Target, a DUF309 domain-containing protein from a Planctomycetota bacterium: MTEAPFRAAVELFNQARYLAAHELFDELWEAVEGGDSDFYKGLVQASIALHHFEEGNLEGAAMLYRGHRRSLAGFLPRHGGVDVARFLEDMQTFLGPVIRREPAPSFEDAPRPKIELR

Starting nanobody: QVQLVESGGGLVRTGGSLRLSCAASGSEYGILLMKWYRQAPGLQREWIATIRTSGSVSYASSVEGRFTGSRENEETVYLYLNNLEPEDTAVYYCEVTVGEYYTSYWGQGTQVTVSS

Predicted structure:
């Protein structure tokens, strides 16, 4: 896994700069050789899902959230220095209500998901 | 819904060539990326090539120099298989990723068999 560009994308994500993060993850997704394709795609989808949520496009957020989970499912519990299990849990806590069509929390009600590198 | 059809497989002798095609139809959204994979009996699916919308192509080291990918148009890509060896025997799959939600579709595959 390419360390510097990936770390930069993670830092942007963790700063809630979701469009910028997705651009770097997208470049990695297009460039990757072999089996890590879905790993990067899942991070692109997570980034764009959160962007759509911020913009009030809950339908788009829900579609991307579902895609993000499918893409990352094969990389449990850890991959590429990322605690995938924890990230999936954090995304579910934050965006799960949108999928279930429950009274949605706001960013004020739950902490933003973080990608934890180890 | 997108439908993906791979074709062009067949039986060839060692040293032979084939052209595989992957045609996506029914997409109302733009294609973002198309990839070729193969799966030999008893093995995991192996990535072969990525064909970008720009037309640029990346290859797995096992096939570089022998296989050539190209984009015919927005919906169709080819994989030219040259200097085939028995180890290239596999079902070849195309994956396409489309639209703003990065949805992926897979074809049913096309069989390539290389005899000595």
């Amino acid at each position: 896994m390419t360390e510097a560009p990936f770390r930069a994308a993670v830092e942007l994500f963790n700063q809630a700069r979701y469009l910028a993060a997705h651009e770097l993850f997208d470049e990695l997704w297009e460039a990757v050789e072999g089996g890590d394709s879905d790993f990067y795609k899942g991070l692109v989808q997570a980034s764009i899902a959160l962007h759509h949520f911020e913009e009030g496009n809950l339908e788009g957020a829900a579609m991307l959230y579902r895609g993000h989970r499918r893409s990352l499912a094969g990389f449990l519990p850890r991959h590429g220095g990322v605690d995938v299990a924890r990230f999936l849990e954090d995304m579910q806590t934050f965006l799960g209500p949108v999928i279930r069509r429950e009274p949605a929390p706001s960013f004020e009600d739950a902490p933003r998901p973080k990608i934890e590198l180890r | 819904q997108v439908q993906l059809v791979e074709s062009g497989g067949g039986l060839v002798r060692t040293g032979g060539s084939l052209r595989l095609s992957c045609a996506a139809s029914g997409s109302e959204y733009g294609i973002l990326l198309m990839k070729w994979y193969r799966q030999a009996p008893g093995l995991q699916r192996e990535w072969i090539a990525t064909i970008r919308t720009s037309g640029s192509v990346s290859y797995a080291s096992s096939v570089e120099g022998r296989f050539t990918g190209s984009r015919e148009n927005e919906e169709t890509v080819y994989l030219y298989l040259n200097n085939l060896e028995p180890e290239d025997t596999a079902v070849y799959y195309c994956e396409v990723t489309v639209g703003e939600y990065y949805t992926s579709y897979w074809g049913q595959g096309t069989q390539v068999t290389v005899s000595s």

The site was mostly helical, with an acidic stretch around target Trp29 and a loop from Val32 to Gly35. The nanobody's CDR1 lay against target Trp29 and Glu30, while CDR3 reached target Lys41, Gln45, Met63 and Leu64. Numbering is sequential along each chain, not by an antibody scheme. All structures and outcomes here are model predictions, plausible but untested by experiment.

## Trial 1: Thr50Lys

The model suggested that Thr50Lys lowered affinity. In CDR2, Thr50 had no steady contact, whereas lysine hydrogen-bonded to the backbone of target Trp29, Glu30 and Val32. These contacts did not explain the decline, and the starting design remained the current lead.

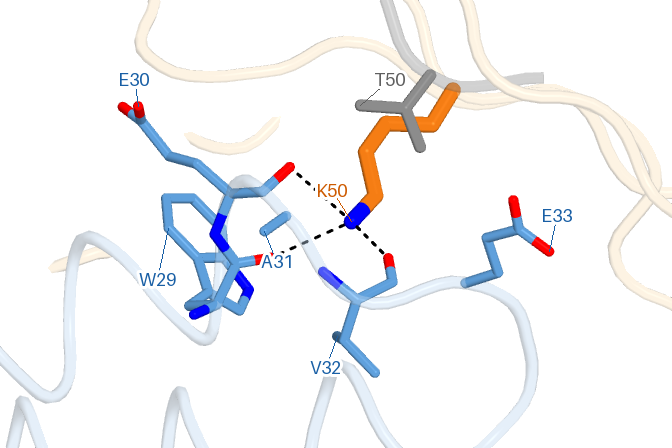
Thr50Lys near target Trp29, Glu30 and Val32, with the old side chain gray, the new one orange and the target's residues blue. Each close-up shows one of several predicted models, with close polar atoms joined by dashes; the text goes by what most predictions agree on, which may be fewer bonds.

## Trial 2: Leu33Tyr + Lys35Ser + Tyr101Arg

Leu33Tyr + Lys35Ser + Tyr101Arg was predicted to be very detrimental to binding and was dropped. Originally, Leu33 rested against target Trp29 and Glu30, Lys35 hydrogen-bonded to target Ser37, and Tyr101 covered target Gly60, Met63 and Leu64. The variant could not be placed reliably, so no single substitution could be blamed.

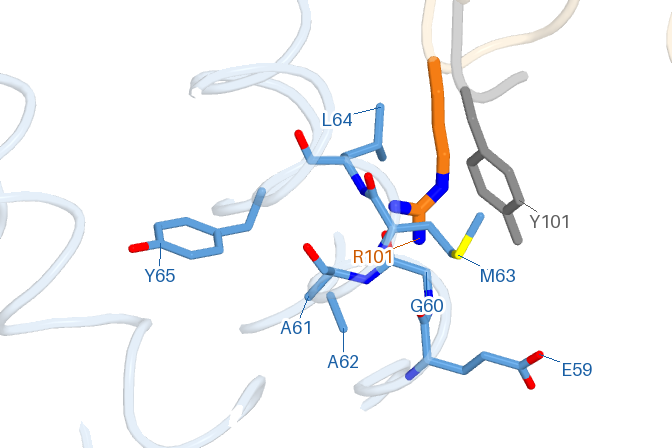
Tyr101Arg, laid onto the earlier design's pose, near target Gly60, Met63 and Leu64.

## Trial 3: Leu32Arg + Thr103Glu

Relative to the current lead, Leu32Arg + Thr103Glu seemed to favor complex formation, and both were carried forward. In CDR1, arginine kept leucine's contact with target Trp29. In CDR3, where Thr103 had no lasting partner, glutamate formed a salt bridge with target Arg70. Better charge matching plausibly helped, though neither substitution was tested alone.

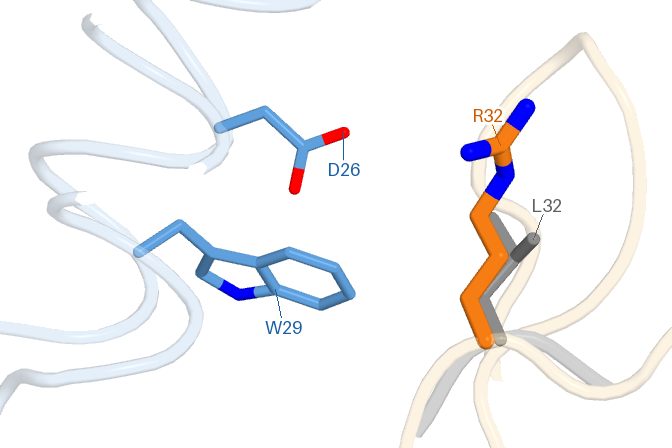
Leu32Arg beside target Asp26 and Trp29.

## Trial 4: Thr50Lys + Ser54Asp

The model suggested that Thr50Lys + Ser54Asp reduced affinity, so neither was kept. Thr50 had only grazed target Glu30, while lysine bonded to the backbone of target Glu30 and Val32. CDR2 position 54 made no steady contact either way. Binder Leu33 lost touch with target Glu30 and Tyr102 gained a backbone bond to target Gln45, leaving the cause unclear.

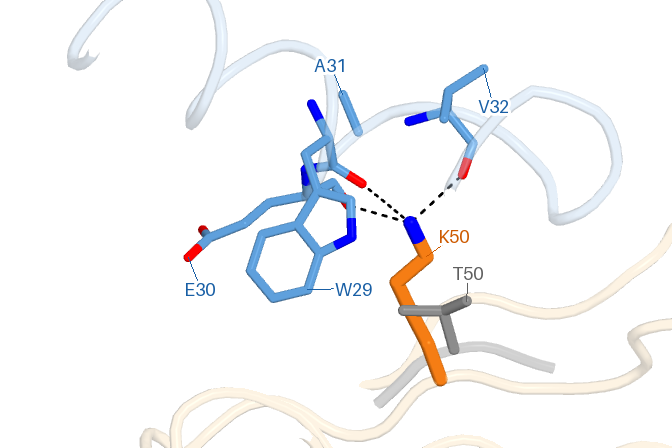
Thr50Lys among target Trp29, Glu30, Ala31 and Val32.

## Trial 5: Arg32His + Tyr101Gln

Applied to this binder, Arg32His + Tyr101Gln was predicted to harm binding severely and was discarded. Histidine still met target Trp29. Glutamine retained target Met63 and Leu64, but lost tyrosine's contact with target Gly60 and its backbone bond to target Gln45. A polar amide probably suited this hydrophobic patch less than a ring, although histidine may have contributed too.

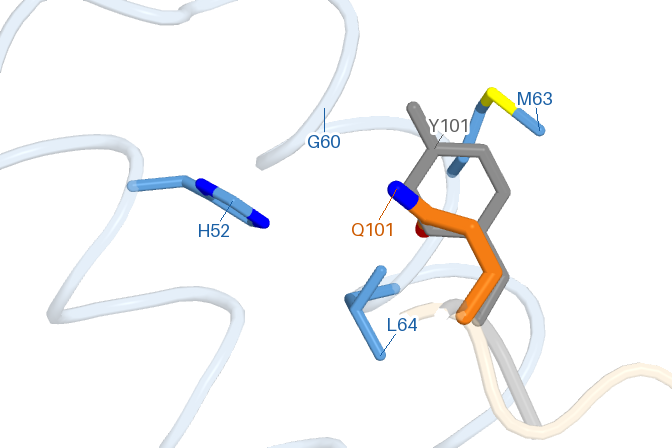
Tyr101Gln near target His52, Gly60, Met63 and Leu64.

## Trial 6: Ile31Tyr + Leu33Ile + Met34Tyr

Ile31Tyr + Leu33Ile + Met34Tyr appeared to favor the modelled complex, and this variant became the current lead. CDR1 positions 31 and 34 had no steady target contact before or after, and Ile33 met target Trp29 and Glu30 as leucine had.

Nearby, binder Arg32 and Lys35 gained salt bridges to target Glu30 and Asp38, respectively, while binder Trp47 and Arg52 each lost a contact. The substitutions may have acted indirectly, by repositioning CDR1.

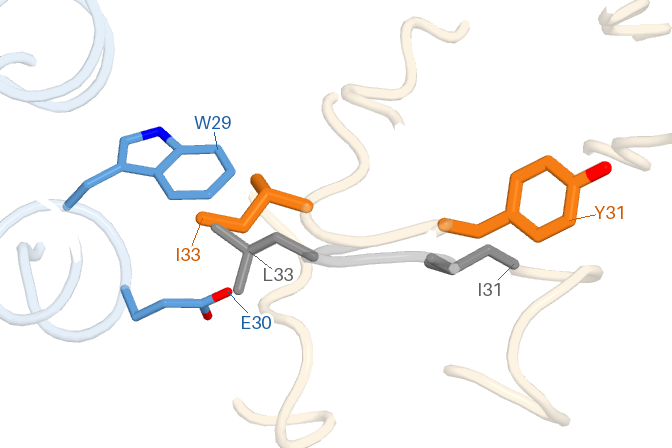
Leu33Ile and Ile31Tyr with target Trp29 and Glu30.

## Trial 7: Thr53Ala + Ser104Glu

The model suggested that Thr53Ala + Ser104Glu weakened binding, and the pair was rejected. In CDR2, alanine gave up threonine's hydrogen bond to target Glu30. In CDR3, glutamate replaced serine's hydrogen bond to target Lys41 with a salt bridge, but sat close to target Asp38. Either the missing hydroxyl at 53 or that repulsion could have outweighed the bridge.

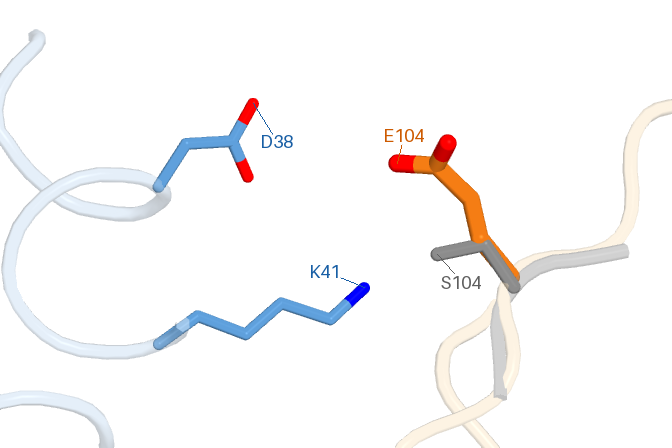
Ser104Glu with target Asp38 and Lys41.

## Trial 8: Lys35Arg

Lys35Arg was predicted to be detrimental to binding, so lysine stayed. Arginine kept the hydrogen bond to target Ser37 and reached the backbone of target Trp29 and Val32, but lost the salt bridge to target Asp38. Binder Arg32 also lost its bridges to target Asp26 and Glu30. The bulkier group apparently traded useful charge pairs for less valuable contacts.

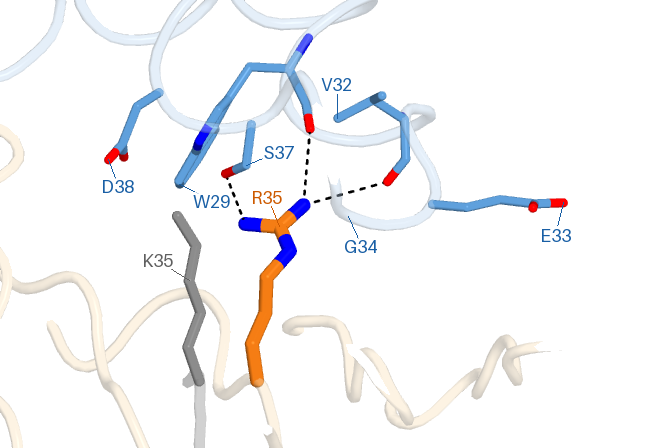
Lys35Arg among target Trp29, Val32, Ser37 and Asp38.

## Trial 9: Thr50Lys

Against the current lead, Thr50Lys seemed to promote complex formation and was adopted. Where threonine had no steady partner, lysine bonded to the backbone of target Trp29, Glu30 and Val32 and leaned on target Ser37. Binder Arg52 and Thr53 also gained hydrogen bonds in this region, though some packing was lost elsewhere.

Exposed carbonyls at a helix end suit a positive side chain. Yet lysine made similar bonds in trials 1 and 4, so its benefit probably depended on the surroundings, perhaps the altered CDR1.

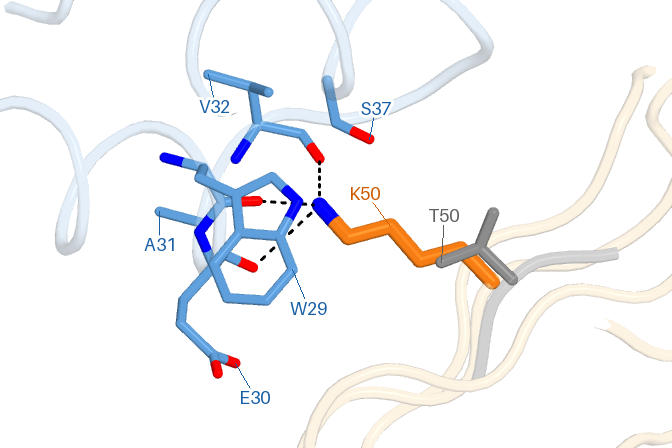
Thr50Lys with target Trp29, Glu30, Val32 and Ser37.

## Trial 10: Ile33Lys

The model suggested that Ile33Lys cut affinity sharply, and it was not retained. Isoleucine had nestled against target Trp29 and Glu30, and with lysine no dependable binding arrangement emerged. Despite the nearby acid, this position seemed to need nonpolar packing more than a charge.

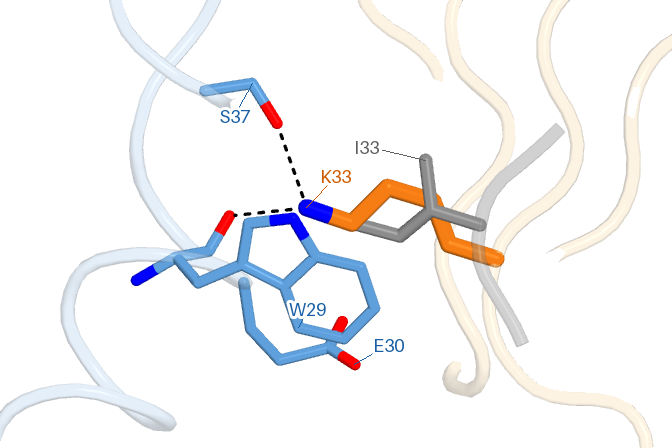
Ile33Lys near target Trp29, Glu30 and Ser37.

## Trial 11: Tyr102Phe

Applied to this binder, Tyr102Phe was predicted to be highly damaging to binding, so tyrosine remained. In CDR3, phenylalanine still lay against target Trp29, Lys41, Val44 and Gln45, and added Ile48. However, the hydrogen bond to target Asp26 disappeared, as did backbone bonds to target Lys41 and Gln45. The hydroxyl likely fixed the ring, and with it the loop, in position.

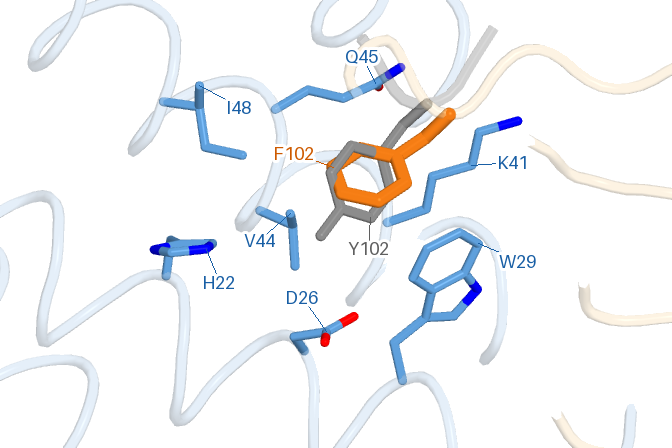
Tyr102Phe among target Asp26, Trp29, Lys41, Val44 and Gln45.

## Trial 12: Ile33Leu

Ile33Leu seemed to leave complex formation essentially unaffected, and the current lead kept isoleucine. Both side chains contacted target Trp29 and Glu30. Binder Arg52 gained contact with target Glu30, while binder Glu95 lost its bridge to target Lys41. This tolerance hinted that the gain in trial 6 owed more to one or both tyrosines.

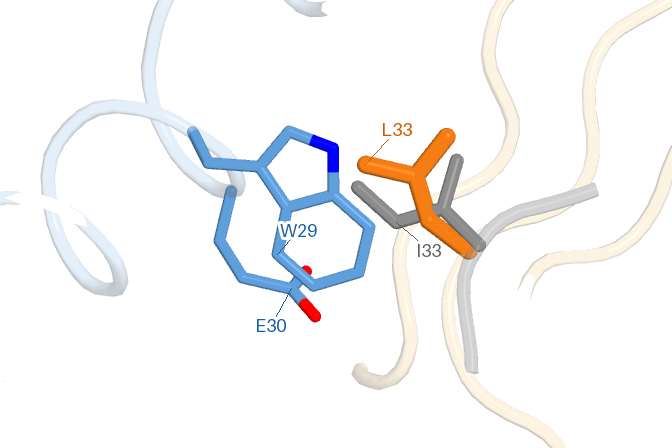
Ile33Leu against target Trp29 and Glu30.

## Trial 13: Tyr101Ser

The model suggested that Tyr101Ser left affinity far lower, and it was set aside. Serine preserved the backbone bond to target Gln45 but lost the contacts with target Gly60, Met63 and Leu64. Binder Lys35 also lost its bridge to target Asp38. This lone substitution pointed to the ring's hydrophobic coverage as important, consistent with the glutamine and arginine variants.

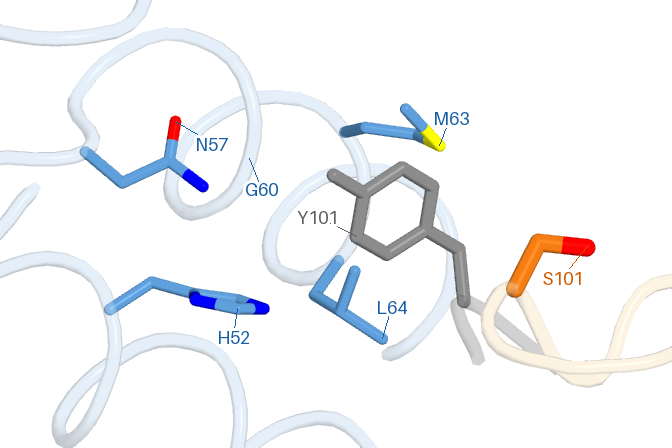
Tyr101Ser near target Gly60, Met63 and Leu64.

## Trial 14: Ile33Val + Tyr102Arg

Ile33Val + Tyr102Arg was predicted to impair binding greatly, and neither was carried forward. The shorter valine kept target Trp29 but lost Glu30. Arginine formed a salt bridge to target Asp26 and retained much of tyrosine's packing, but lost the backbone bond to target Lys41. Reaching that aspartate may not suffice without a rigid ring, though valine could share responsibility.

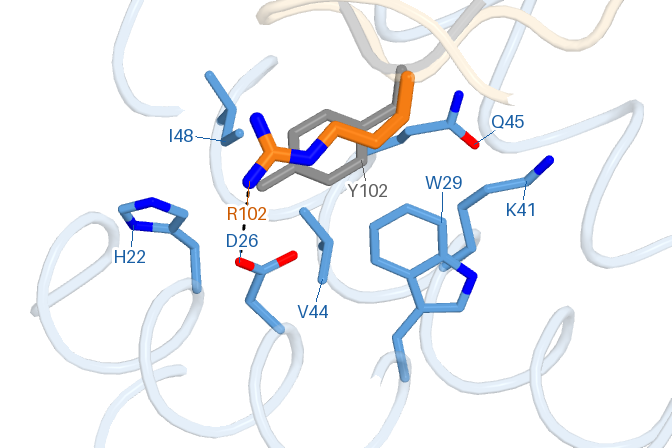
Tyr102Arg among target Asp26, Trp29, Lys41, Val44 and Gln45.

## Trial 15: Arg52His + Thr97Trp + Glu100Tyr

Relative to the current lead, Arg52His + Thr97Trp + Glu100Tyr seemed to strongly disfavor complex formation and was abandoned. In CDR2, Arg52 had bonded to the target backbone from Glu30 to Val32 and paired with target Glu33. In CDR3, Thr97 had contacted target Trp29 and Lys41, while Glu100 only brushed target Leu64. The variant's placement was too uncertain to interpret, but histidine's shorter reach and tryptophan's bulk were plausible problems.

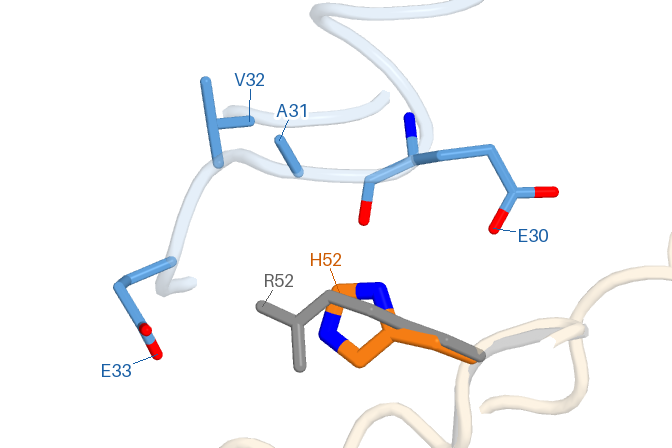
Arg52His, laid onto the earlier design's pose, near target Glu30, Ala31, Val32 and Glu33.

## Trial 16: Ser58Glu

The model suggested that Ser58Glu lowered affinity, so serine stayed. This CDR2 serine had hydrogen-bonded to target Glu33. Glutamate instead put a negative charge beside that acid, and the repulsion probably outweighed a new bond to the backbone of target Gly34.

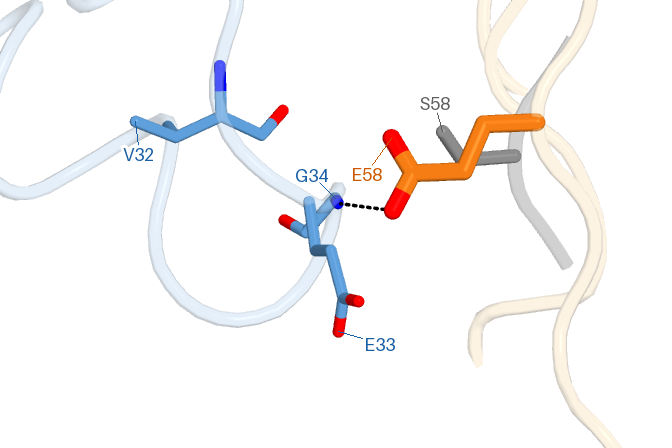
Ser58Glu beside target Val32, Glu33 and Gly34.

## Trial 17: Thr97Ile

Applied to this binder, Thr97Ile was predicted to be very unfavorable for binding and was rejected. Isoleucine still touched target Trp29 and Lys41 but could not hydrogen-bond to the lysine. Binder Arg32 also lost its bridge to target Glu30. A small polar side chain apparently fitted better, in keeping with the tryptophan variant.

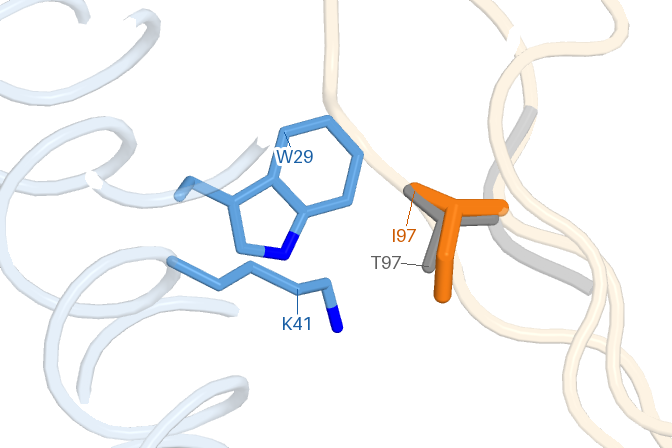
Thr97Ile against target Trp29 and Lys41.

## What this target wants

The best design came from trial 9 and carried Ile31Tyr + Leu32Arg + Leu33Ile + Met34Tyr + Thr50Lys + Thr103Glu. It was predicted to bind far better than the start, with a confidently modelled interface.

Final nanobody: QVQLVESGGGLVRTGGSLRLSCAASGSEYGYRIYKWYRQAPGLQREWIAKIRTSGSVSYASSVEGRFTGSRENEETVYLYLNNLEPEDTAVYYCEVTVGEYYESYWGQGTQVTVSS

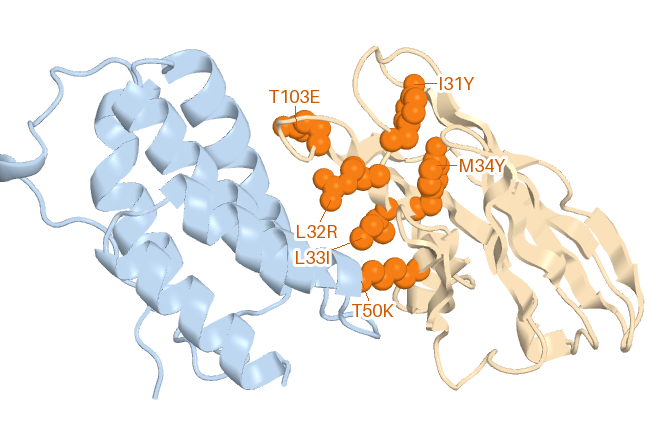
The whole final complex, with the target pale blue, the binder pale orange and side chains that differ from the start as orange spheres.

The predictions favored a precisely fitted CDR3. They called for Tyr101 over target Met63 and Leu64, Tyr102 with its hydroxyl on target Asp26, and a small polar Thr97 beside target Lys41. In CDR1, position 33 suited isoleucine or leucine against target Trp29.

Around this core, they favored complementary charges: binder Arg32 by target Asp26 and Glu30, Lys35 by target Asp38, Arg52 by target Glu33, and Glu103 by target Arg70. The evidence for binder positions 32, 52 and 103 came only from combined substitutions. Binder Lys50 suited the target's backbone carbonyls, but helped only in the later background containing Tyr31 and Tyr34.

The predictions argued against lysine at binder position 33, arginine at 35, losing the ring at 101, and losing the hydroxyl at 97 or 102. They also discouraged glutamate near the target's acids, at binder position 58 and possibly 104.